Side-chain edits in a minibinder against a Bacillales phosphatase-domain protein

Our target is the tyrosine specific protein phosphatases domain-containing protein from Bacillales.

Target sequence: MNEKNYQALIDDRIFIGGVNDVPHAIEDEKIDVVYDLRAEVAASSSEISKHQPIVDDGEFQDESIRTGVKQIVQDYQDGKKIFFHCNTGRGRAGTMAVATLMELRLADSIEEAEAKVKMIRSEVNVKPQFKEALTRIYGK

Starting binder sequence: MSLKERIEVREIRFSDETDGIIAALVGFLFDGKKYLATFNLTVDRETGEVLSIEKFFNSDPSLPLDPDSEMFQIIAETIIERLQ

Computed backbone of the complex, before any changes:
């Protein structure tokens, strides 16, 4: 049984996990900003929490991903420590992790990015509709 | 054309109610471009009446989506209509 269930996507800078990991990550890693990617719950934001919902399907899916990764990369470039999460840290958080690696040019393809993310957090599952969205955003 | 004609609410996704709050995720077009915003609806737990609506997130902060704006009022009216 693991004591810690969040991982660093970028060492000491960007972390990913599920909603239950947030309090531990904030305290242990000194997170500057938390991105809540959930669209399905009413949530109150804390001072450091940004609600950045990822839409699972439909005509606004791509925009949700584009907007989210742009904000995360901007905060990263501003020197902030970032934690982003959905409910379990598998689907939407995994999708955003892939987008982050593509945007930072740390992978040459979506397939490579996903492989890297899964090596870091093995439970990541980028569902087919999210892979299609990432392909529309980043190319063929 | 009027501001109302320039806005097309294409979908609204409602959360479950928690502690008198329902989140509404709104996908809309403004002048043909796609935007997302989320709103917290405070509801009366006894009657289900919407007591207030607060903007929670906006995909483009340059949009005039403050509570006093006409755009906010148009979208809020649509949210209430579709909740009922």
């Amino acid at each position: 049984m693991n004591e810690k269930n969040y991982q660093a996507l970028i060492d000491d800078r960007i972390f990913i996990g599920g909603v239950n990991d947030v309090p531990h990550a904030i305290e242990d890693e000194k997170i500057d900003v938390v991105y809540d990617l959930r669209a399905e719950v009413a949530a109150s934001s804390s001072e450091i929490s940004k609600h950045q919902p990822i839409v699972d399907d439909g005509e606004f899916q791509d925009e949700s991903i584009r907007t989210g990764v742009k904000q995360i990369v901007q905060d990263y470039q501003d020197g902030k420590k970032i934690f982003f999460h959905c409910n379990t840290g598998r689907g939407r958080a995994g999708t955003m992790a892939v987008a982050t690696l593509m945007e930072l040019r740390l992978a040459d393809s979506i397939e490579e990015a996903e492989a890297k993310v899964k090596m870091i957090r093995s439970e990541v599952n980028v569902k087919p509709q999210f892979k299609e969205a990432l392909t529309r955003i980043y190319g063929k | 054309m009027s501001l109302k004609e320039r806005i097309e609410v294409r979908e609204i996704r409602f959360s479950d109610e928690t502690d008198g709050i329902i989140a509404a995720l709104v996908g809309f077009l403004f002048d043909g471009k796609k935007y997302l915003a989320t709103f917290n609806l405070t509801v009366d737990r006894e009657t289900g009446e919407v007591l207030s609506i607060e903007k929670f997130f906006n995909s483009d902060p340059s949009l005039p989506l403050d509570p006093d704006s006409e755009m906010f009022q148009i979208i809020a009216e649509t949210i209430i209509e579709r909740l009922q």

Every structure and binding outcome here is a computer prediction, and none is a measurement.

Step 1. We begin on the binder's fourth strand, with F to E at position 56. The phenylalanine rests against target A43 and H51. Predicted affinity is about the same, so the start remains the best design so far. The glutamate only grazes target H51, while binder F57 picks up target Q71. In this design, the ring at position 56 seems dispensable.

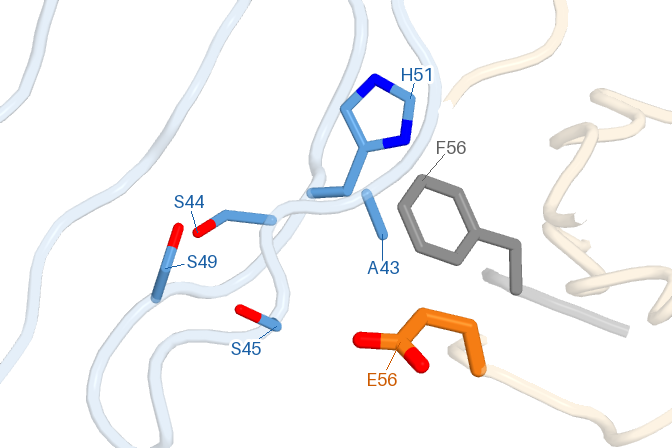
F to E at position 56 near target A43 and H51, with the old side chain gray, the new one orange and target residues blue. Dashes in these pictures mark polar contacts in a single prediction; the discussion ignores those that don't recur across predictions.

Step 2. Now we combine R to N at position 13 with A to M at position 23. The arginine, on the first strand, forms a salt bridge with target D57 and a hydrogen bond to its backbone. The alanine, on the second, touches target A42. This variant is expected to bind about as well, and we leave it aside. The asparagine gives up the bonds to D57, while the methionine spreads across target A39, A42, H51 and P53. A loss and a gain may be cancelling.

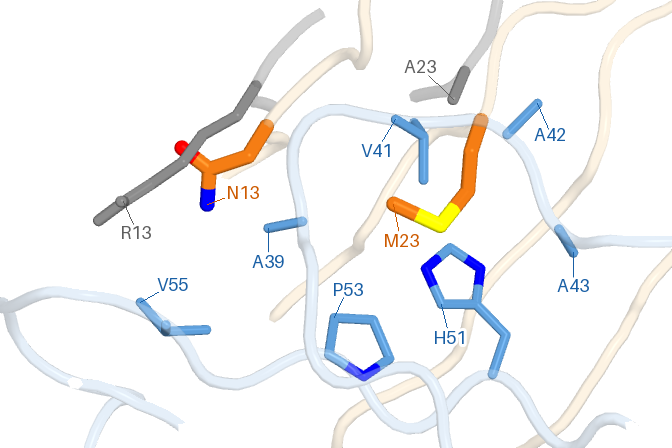
R to N at position 13 and A to M at position 23, with target A39, A42, H51, P53 and V55.

Step 3. Consider L to K at position 36, on the third strand, where the leucine nestles against F60, E63 and S64 of a target helix. Predicted affinity is far lower, and the leucine stays. The variant cannot be placed reliably on the target, so we have no new contacts to read. Burying a charge beside target F60 probably costs more than pairing with E63 could repay.

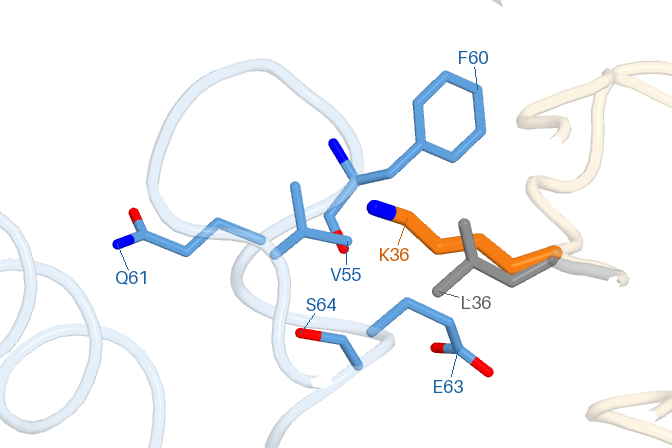
L to K at position 36, overlaid on the earlier design's pose, with target F60, E63 and S64.

Step 4. Next is S to E at position 15, a loop residue touching target V41. Predicted affinity hardly moves, and we keep the serine. The glutamate lies against target E40 instead, and binder E11 and K34 lose contact with target F60 and E59, respectively. Perhaps the loop has enough freedom to keep the like charges apart.

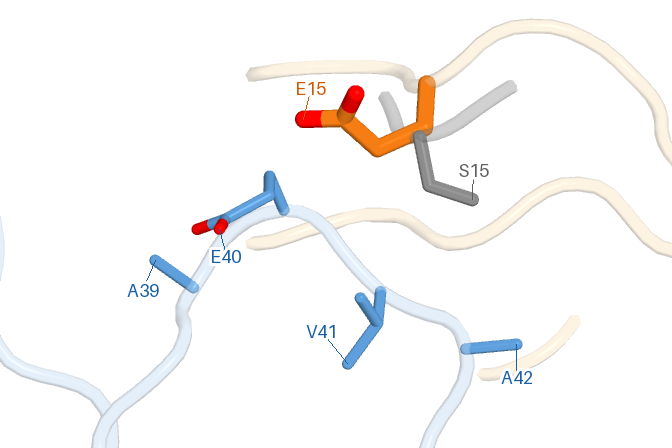
S to E at position 15, beside target E40 and V41.

Step 5. Back on the third strand, we try T to S at position 38, where the threonine leans on target P53. This variant is expected to be a stronger binder, and it becomes the best design so far. The serine makes a hydrogen bond to target H51, and binder N40 gains target A42, though binder S15 leaves target V41. Dropping the methyl group plausibly frees the hydroxyl to turn toward the histidine.

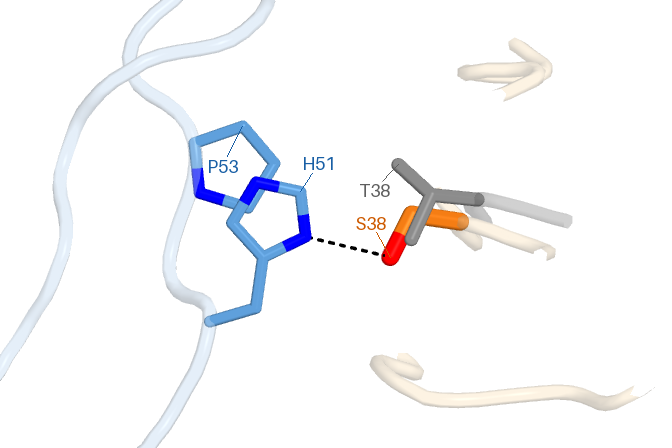
T to S at position 38, with target H51 and P53.

Step 6. Carrying that serine forward, we make E to D at position 11, a first-strand residue in contact with target F60. Predicted affinity is essentially unchanged, so the edit is not kept. The aspartate still reaches F60, which suggests that either length of acidic side chain will serve.

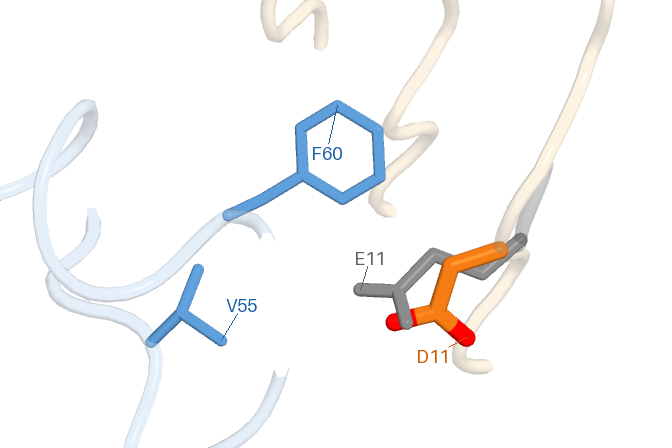
E to D at position 11, near target V55 and F60.

Step 7. Here we pair R to F at position 10 with F to H at position 56. The arginine lies along target E59 and F60, forming a salt bridge with E59, and binder F56 touches target A43. The result is expected to be a much weaker binder, and we drop both edits. Binder F10 has the same neighbours but no salt bridge. Binder H56 bonds to the backbone of target H51, while binder S38 loses its hydrogen bond to that residue. Either loss could matter, and new contacts elsewhere apparently do not compensate.

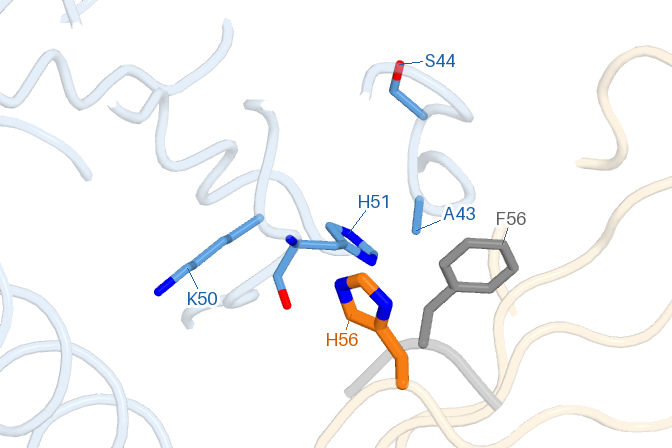
F to H at position 56, with target A43, S44, K50 and H51.

Step 8. What about K to R at position 34? This third-strand lysine sits against target E59 and F60 and donates a hydrogen bond to the E59 backbone. Predicted affinity stays level, and we retain the lysine. The arginine preserves those contacts and adds a salt bridge with E59. It may add little because binder R10 already pairs with that charge.

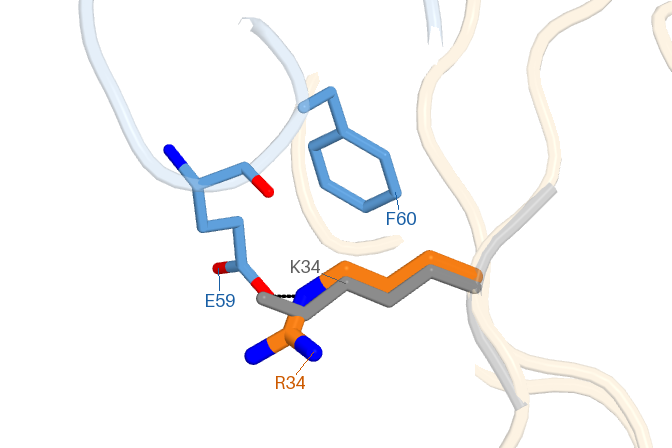
K to R at position 34, beside target E59 and F60.

Step 9. We turn to L to H at position 36. In the best design so far, the leucine touches target V55, F60, E63 and S64. Predicted affinity is lower, so we discard the edit. The histidine forms hydrogen bonds with target E63 and the backbone of P53, but lets go of V55 and F60. Taken with the lysine in step 3, this suggests that the site values nonpolar contact over added polar bonds.

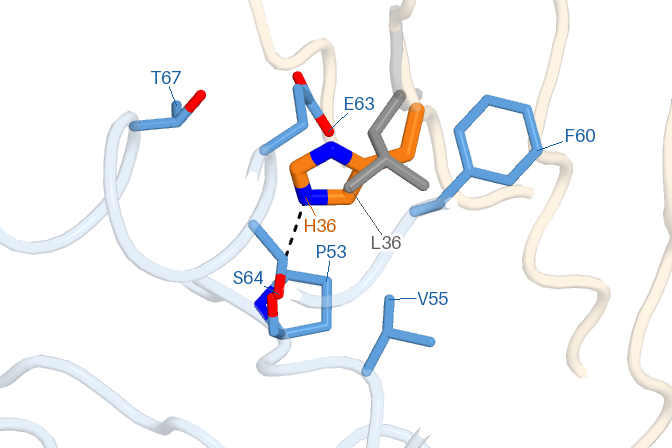
L to H at position 36, among target P53, V55, F60, E63 and S64.

Step 10. Now take F to V at position 28 together with F to T at position 56. The first ring only brushes target F60, and the second rests on target A43. We expect a weaker binder from this pair, and neither edit is kept. The new side chains make much the same contacts, but binder S38 loses its bond to target H51, and binder L36 and N40 lose target V55 and A42, respectively. The cost may therefore be indirect, though we cannot assign it to either edit.

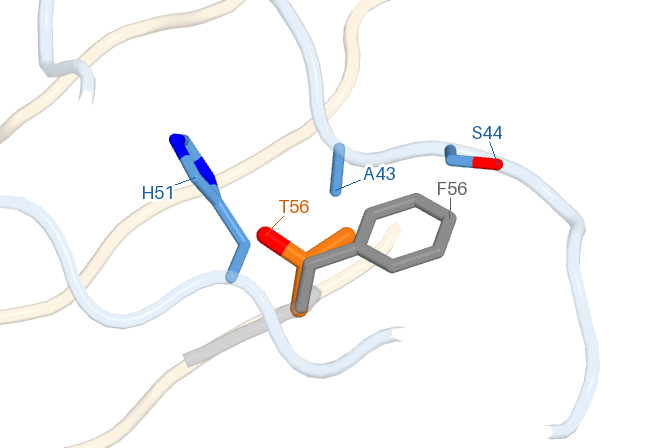
F to T at position 56, near target A43, S44 and H51.

Step 11. The edit here is A to G at position 23, removing a methyl group that touches target A42. Predicted affinity is higher, making this the best design so far. The glycine scarcely reaches A42, but binder S15 regains target V41 and binder L25 gains target A39. The neighbouring residues may be settling closer to the target. Simple crowding is a doubtful explanation, since methionine is tolerated here as part of the pair in step 2.

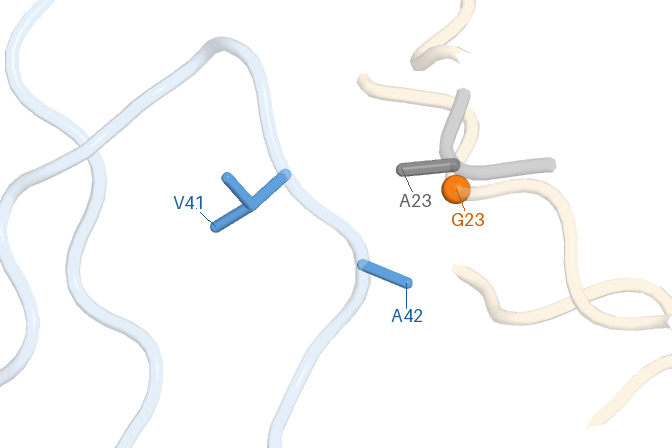
A to G at position 23, with target V41 and A42.

Step 12. With binder S38 and G23 in place, we try S to Y at position 59, a loop residue touching target T67. This variant is expected to be a weaker binder, so the serine stays. The tyrosine covers target E63, S64 and T67 and bonds to the backbone of P53. Meanwhile, binder L25, N40 and F57 lose target A39, A42 and T67, respectively. The large ring seems to make its contacts at the expense of others.

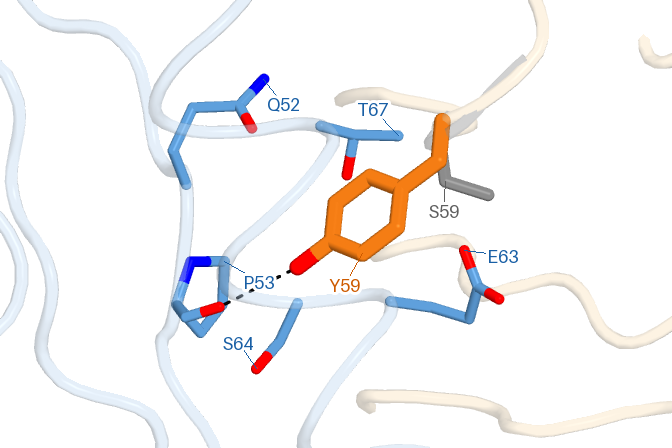
S to Y at position 59, with target P53, E63, S64 and T67.

Step 13. Let us combine I to T at position 21 with N to Q at position 40. The isoleucine just skims target A42, while the asparagine fits against target A42 and A43 and bonds to the A43 backbone. Predicted affinity is much lower, and we keep neither edit. The threonine also skims A42, but the glutamate loses the hydrogen bond and most of the contact. A longer amide that no longer fits is a plausible cause, although neither edit is tested alone.

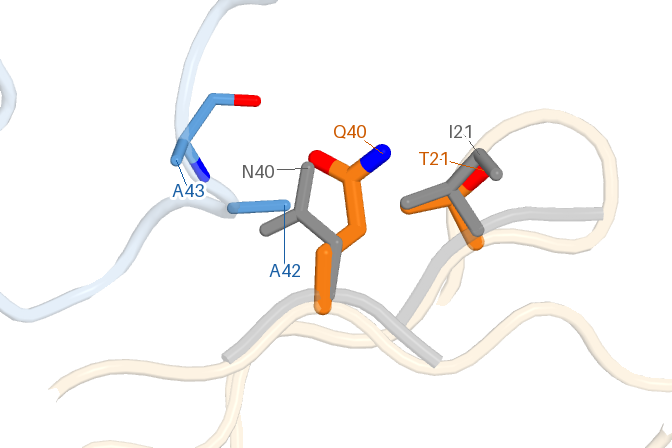
I to T at position 21 and N to Q at position 40, with target A42 and A43.

Step 14. Next comes D to N at position 16, a loop residue in faint contact with target E40. There is no real change in predicted affinity, and the aspartate remains. The asparagine has no consistent partner on the target, so this position is probably too peripheral for its charge to count.

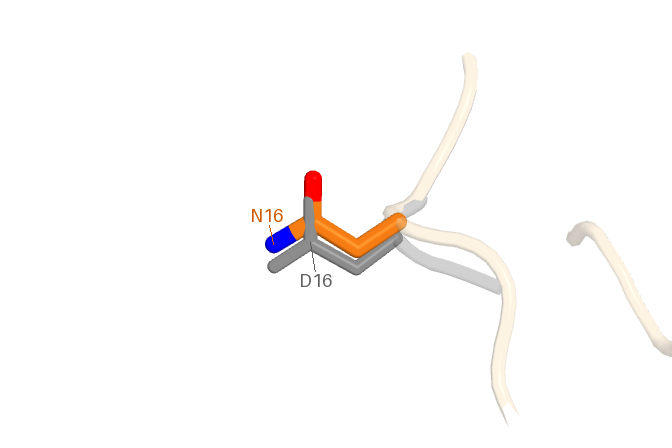
D to N at position 16, with no target residue near enough to draw.

Step 15. We revisit K to R at position 34, now with binder G23 present. The lysine still touches target E59 and F60 and bonds to the E59 backbone. The variant is expected to bind about equally well and is not carried forward. As in step 8, arginine keeps those contacts and adds a salt bridge to E59, so the two basic side chains look interchangeable here.

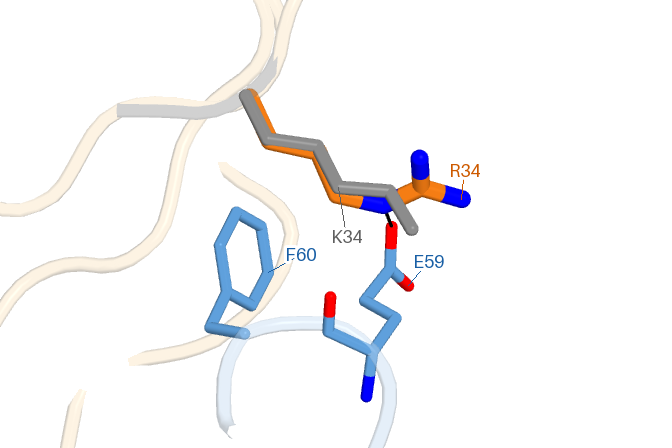
K to R at position 34, with target E59 and F60.

Step 16. On the fourth strand, we try F to Y at position 57, whose ring lies against target Q52, P53 and T67. Predicted affinity is similar, and we stay with phenylalanine. The tyrosine touches target H51, Q52 and P53 and forms hydrogen bonds with Q52 and T67. Those bonds may only repay what the hydroxyl gives up in leaving water.

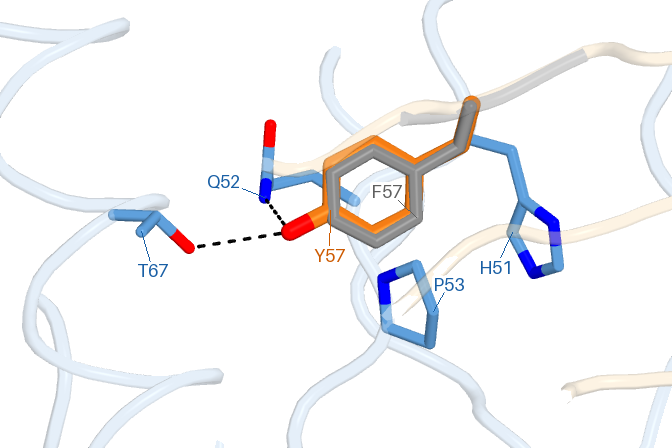
F to Y at position 57, among target H51, Q52, P53 and T67.

Step 17. This step joins F to Y at position 56 with S to N at position 59. The old residues touch target A43 and T67, respectively. Predicted affinity is lower, and both edits are set aside. The tyrosine adds target K50 and H51 and bonds to the backbones of S44 and S49, while the asparagine bonds to target E63. However, binder L25, K34 and N40 lose their close fit with target A39, E59 and A42, respectively. As in step 12, local gains may disturb the wider interface, though either edit could be responsible.

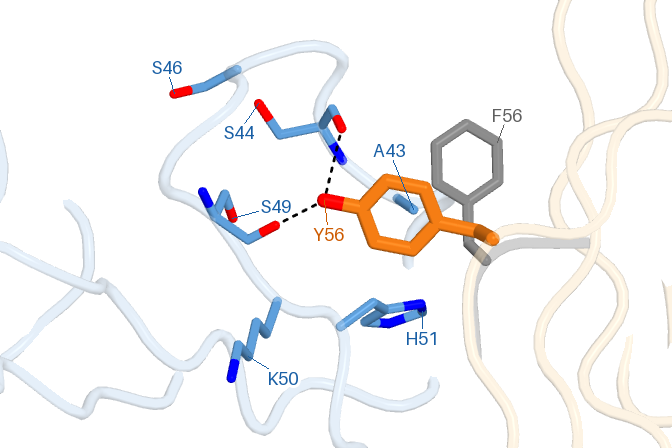
F to Y at position 56, with target A43, S44, S49, K50 and H51.

Step 18. Now we make R to I at position 10 and G to I at position 27. The arginine contacts target E59 and F60 and pairs with the charge of E59, while the glycine hardly meets F60. We expect a far weaker binder, and neither edit is kept. No dependable arrangement of the complex emerges, so contacts cannot explain the result. The missing salt bridge or new bulk near target F60 could each contribute.

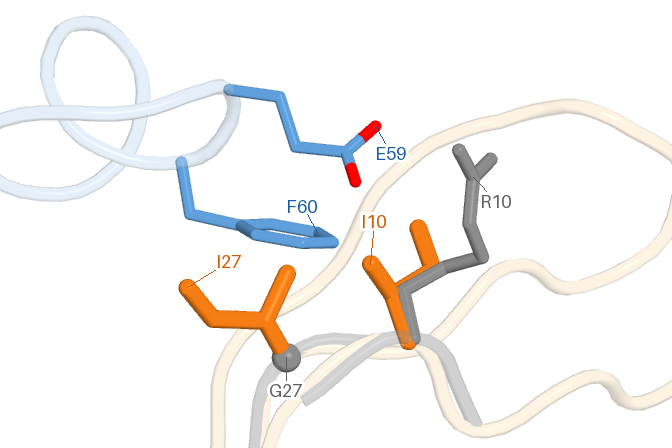
R to I at position 10 and G to I at position 27, overlaid on the earlier design's pose, with target E59 and F60.

Step 19. Consider Y to N at position 35 with N to Q at position 58. The tyrosine only grazes target F60, and binder N58 has no lasting target contact. Predicted affinity is higher, and this becomes the best design so far. The new residues engage the target no more than the old ones, so the contacts do not explain the gain, and we cannot credit either edit alone.

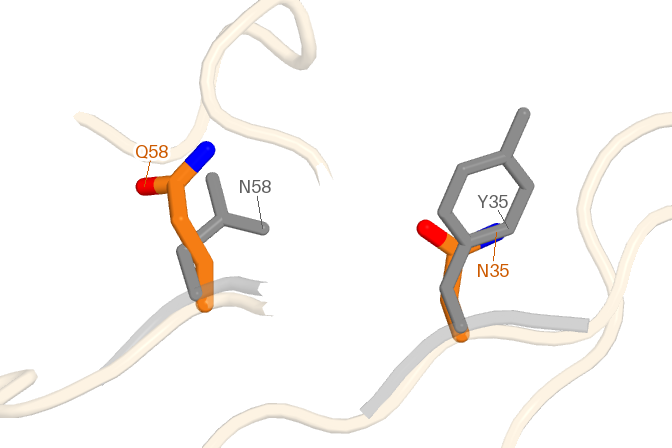
Y to N at position 35 and N to Q at position 58, with no target residue near enough to draw.

That variant is the best overall, and it is expected to be a far stronger binder than the start. It carries A to G at position 23, Y to N at position 35, T to S at position 38 and N to Q at position 58.

Final binder sequence: MSLKERIEVREIRFSDETDGIIGALVGFLFDGKKNLASFNLTVDRETGEVLSIEKFFQSDPSLPLDPDSEMFQIIAETIIERLQ

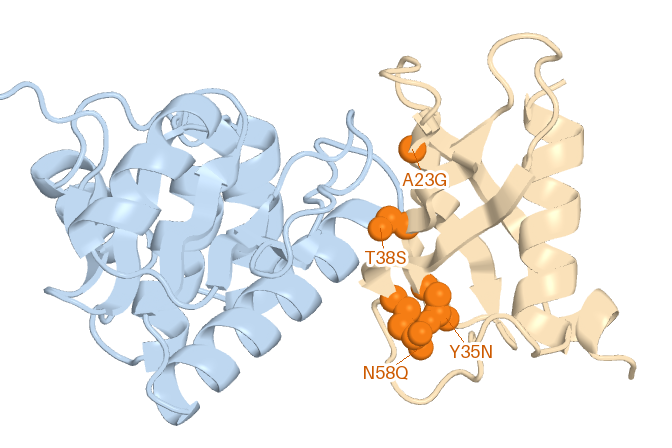
The whole final complex, with the target pale blue, the binder pale orange and side chains that differ from the start as orange spheres.

So what does this target want from a binder? Around target V55 and F60, the predictions favor a nonpolar leucine at binder position 36 over lysine or histidine. Beside target E59, they favor basic side chains: lysine or arginine at position 34, and probably arginine at position 10, though it is only replaced in paired edits.

Toward target A42, A43 and H51, the predictions favor compact binder residues: glycine at 23, serine at 38 to bond with the histidine, and probably asparagine at 40 to bond with the A43 backbone. At binder position 57, either phenylalanine or tyrosine serves against target Q52 and P53. Binder N35 and Q58 are favored as a pair, for reasons we cannot see.

The predictions argue against a bulky ring at binder position 59, and they suggest caution with edits that disturb the contacts of binder L25, S38 or N40. Several variants add hydrogen bonds or salt bridges without raising predicted affinity, so weigh each new contact against what the rest of the interface gives up.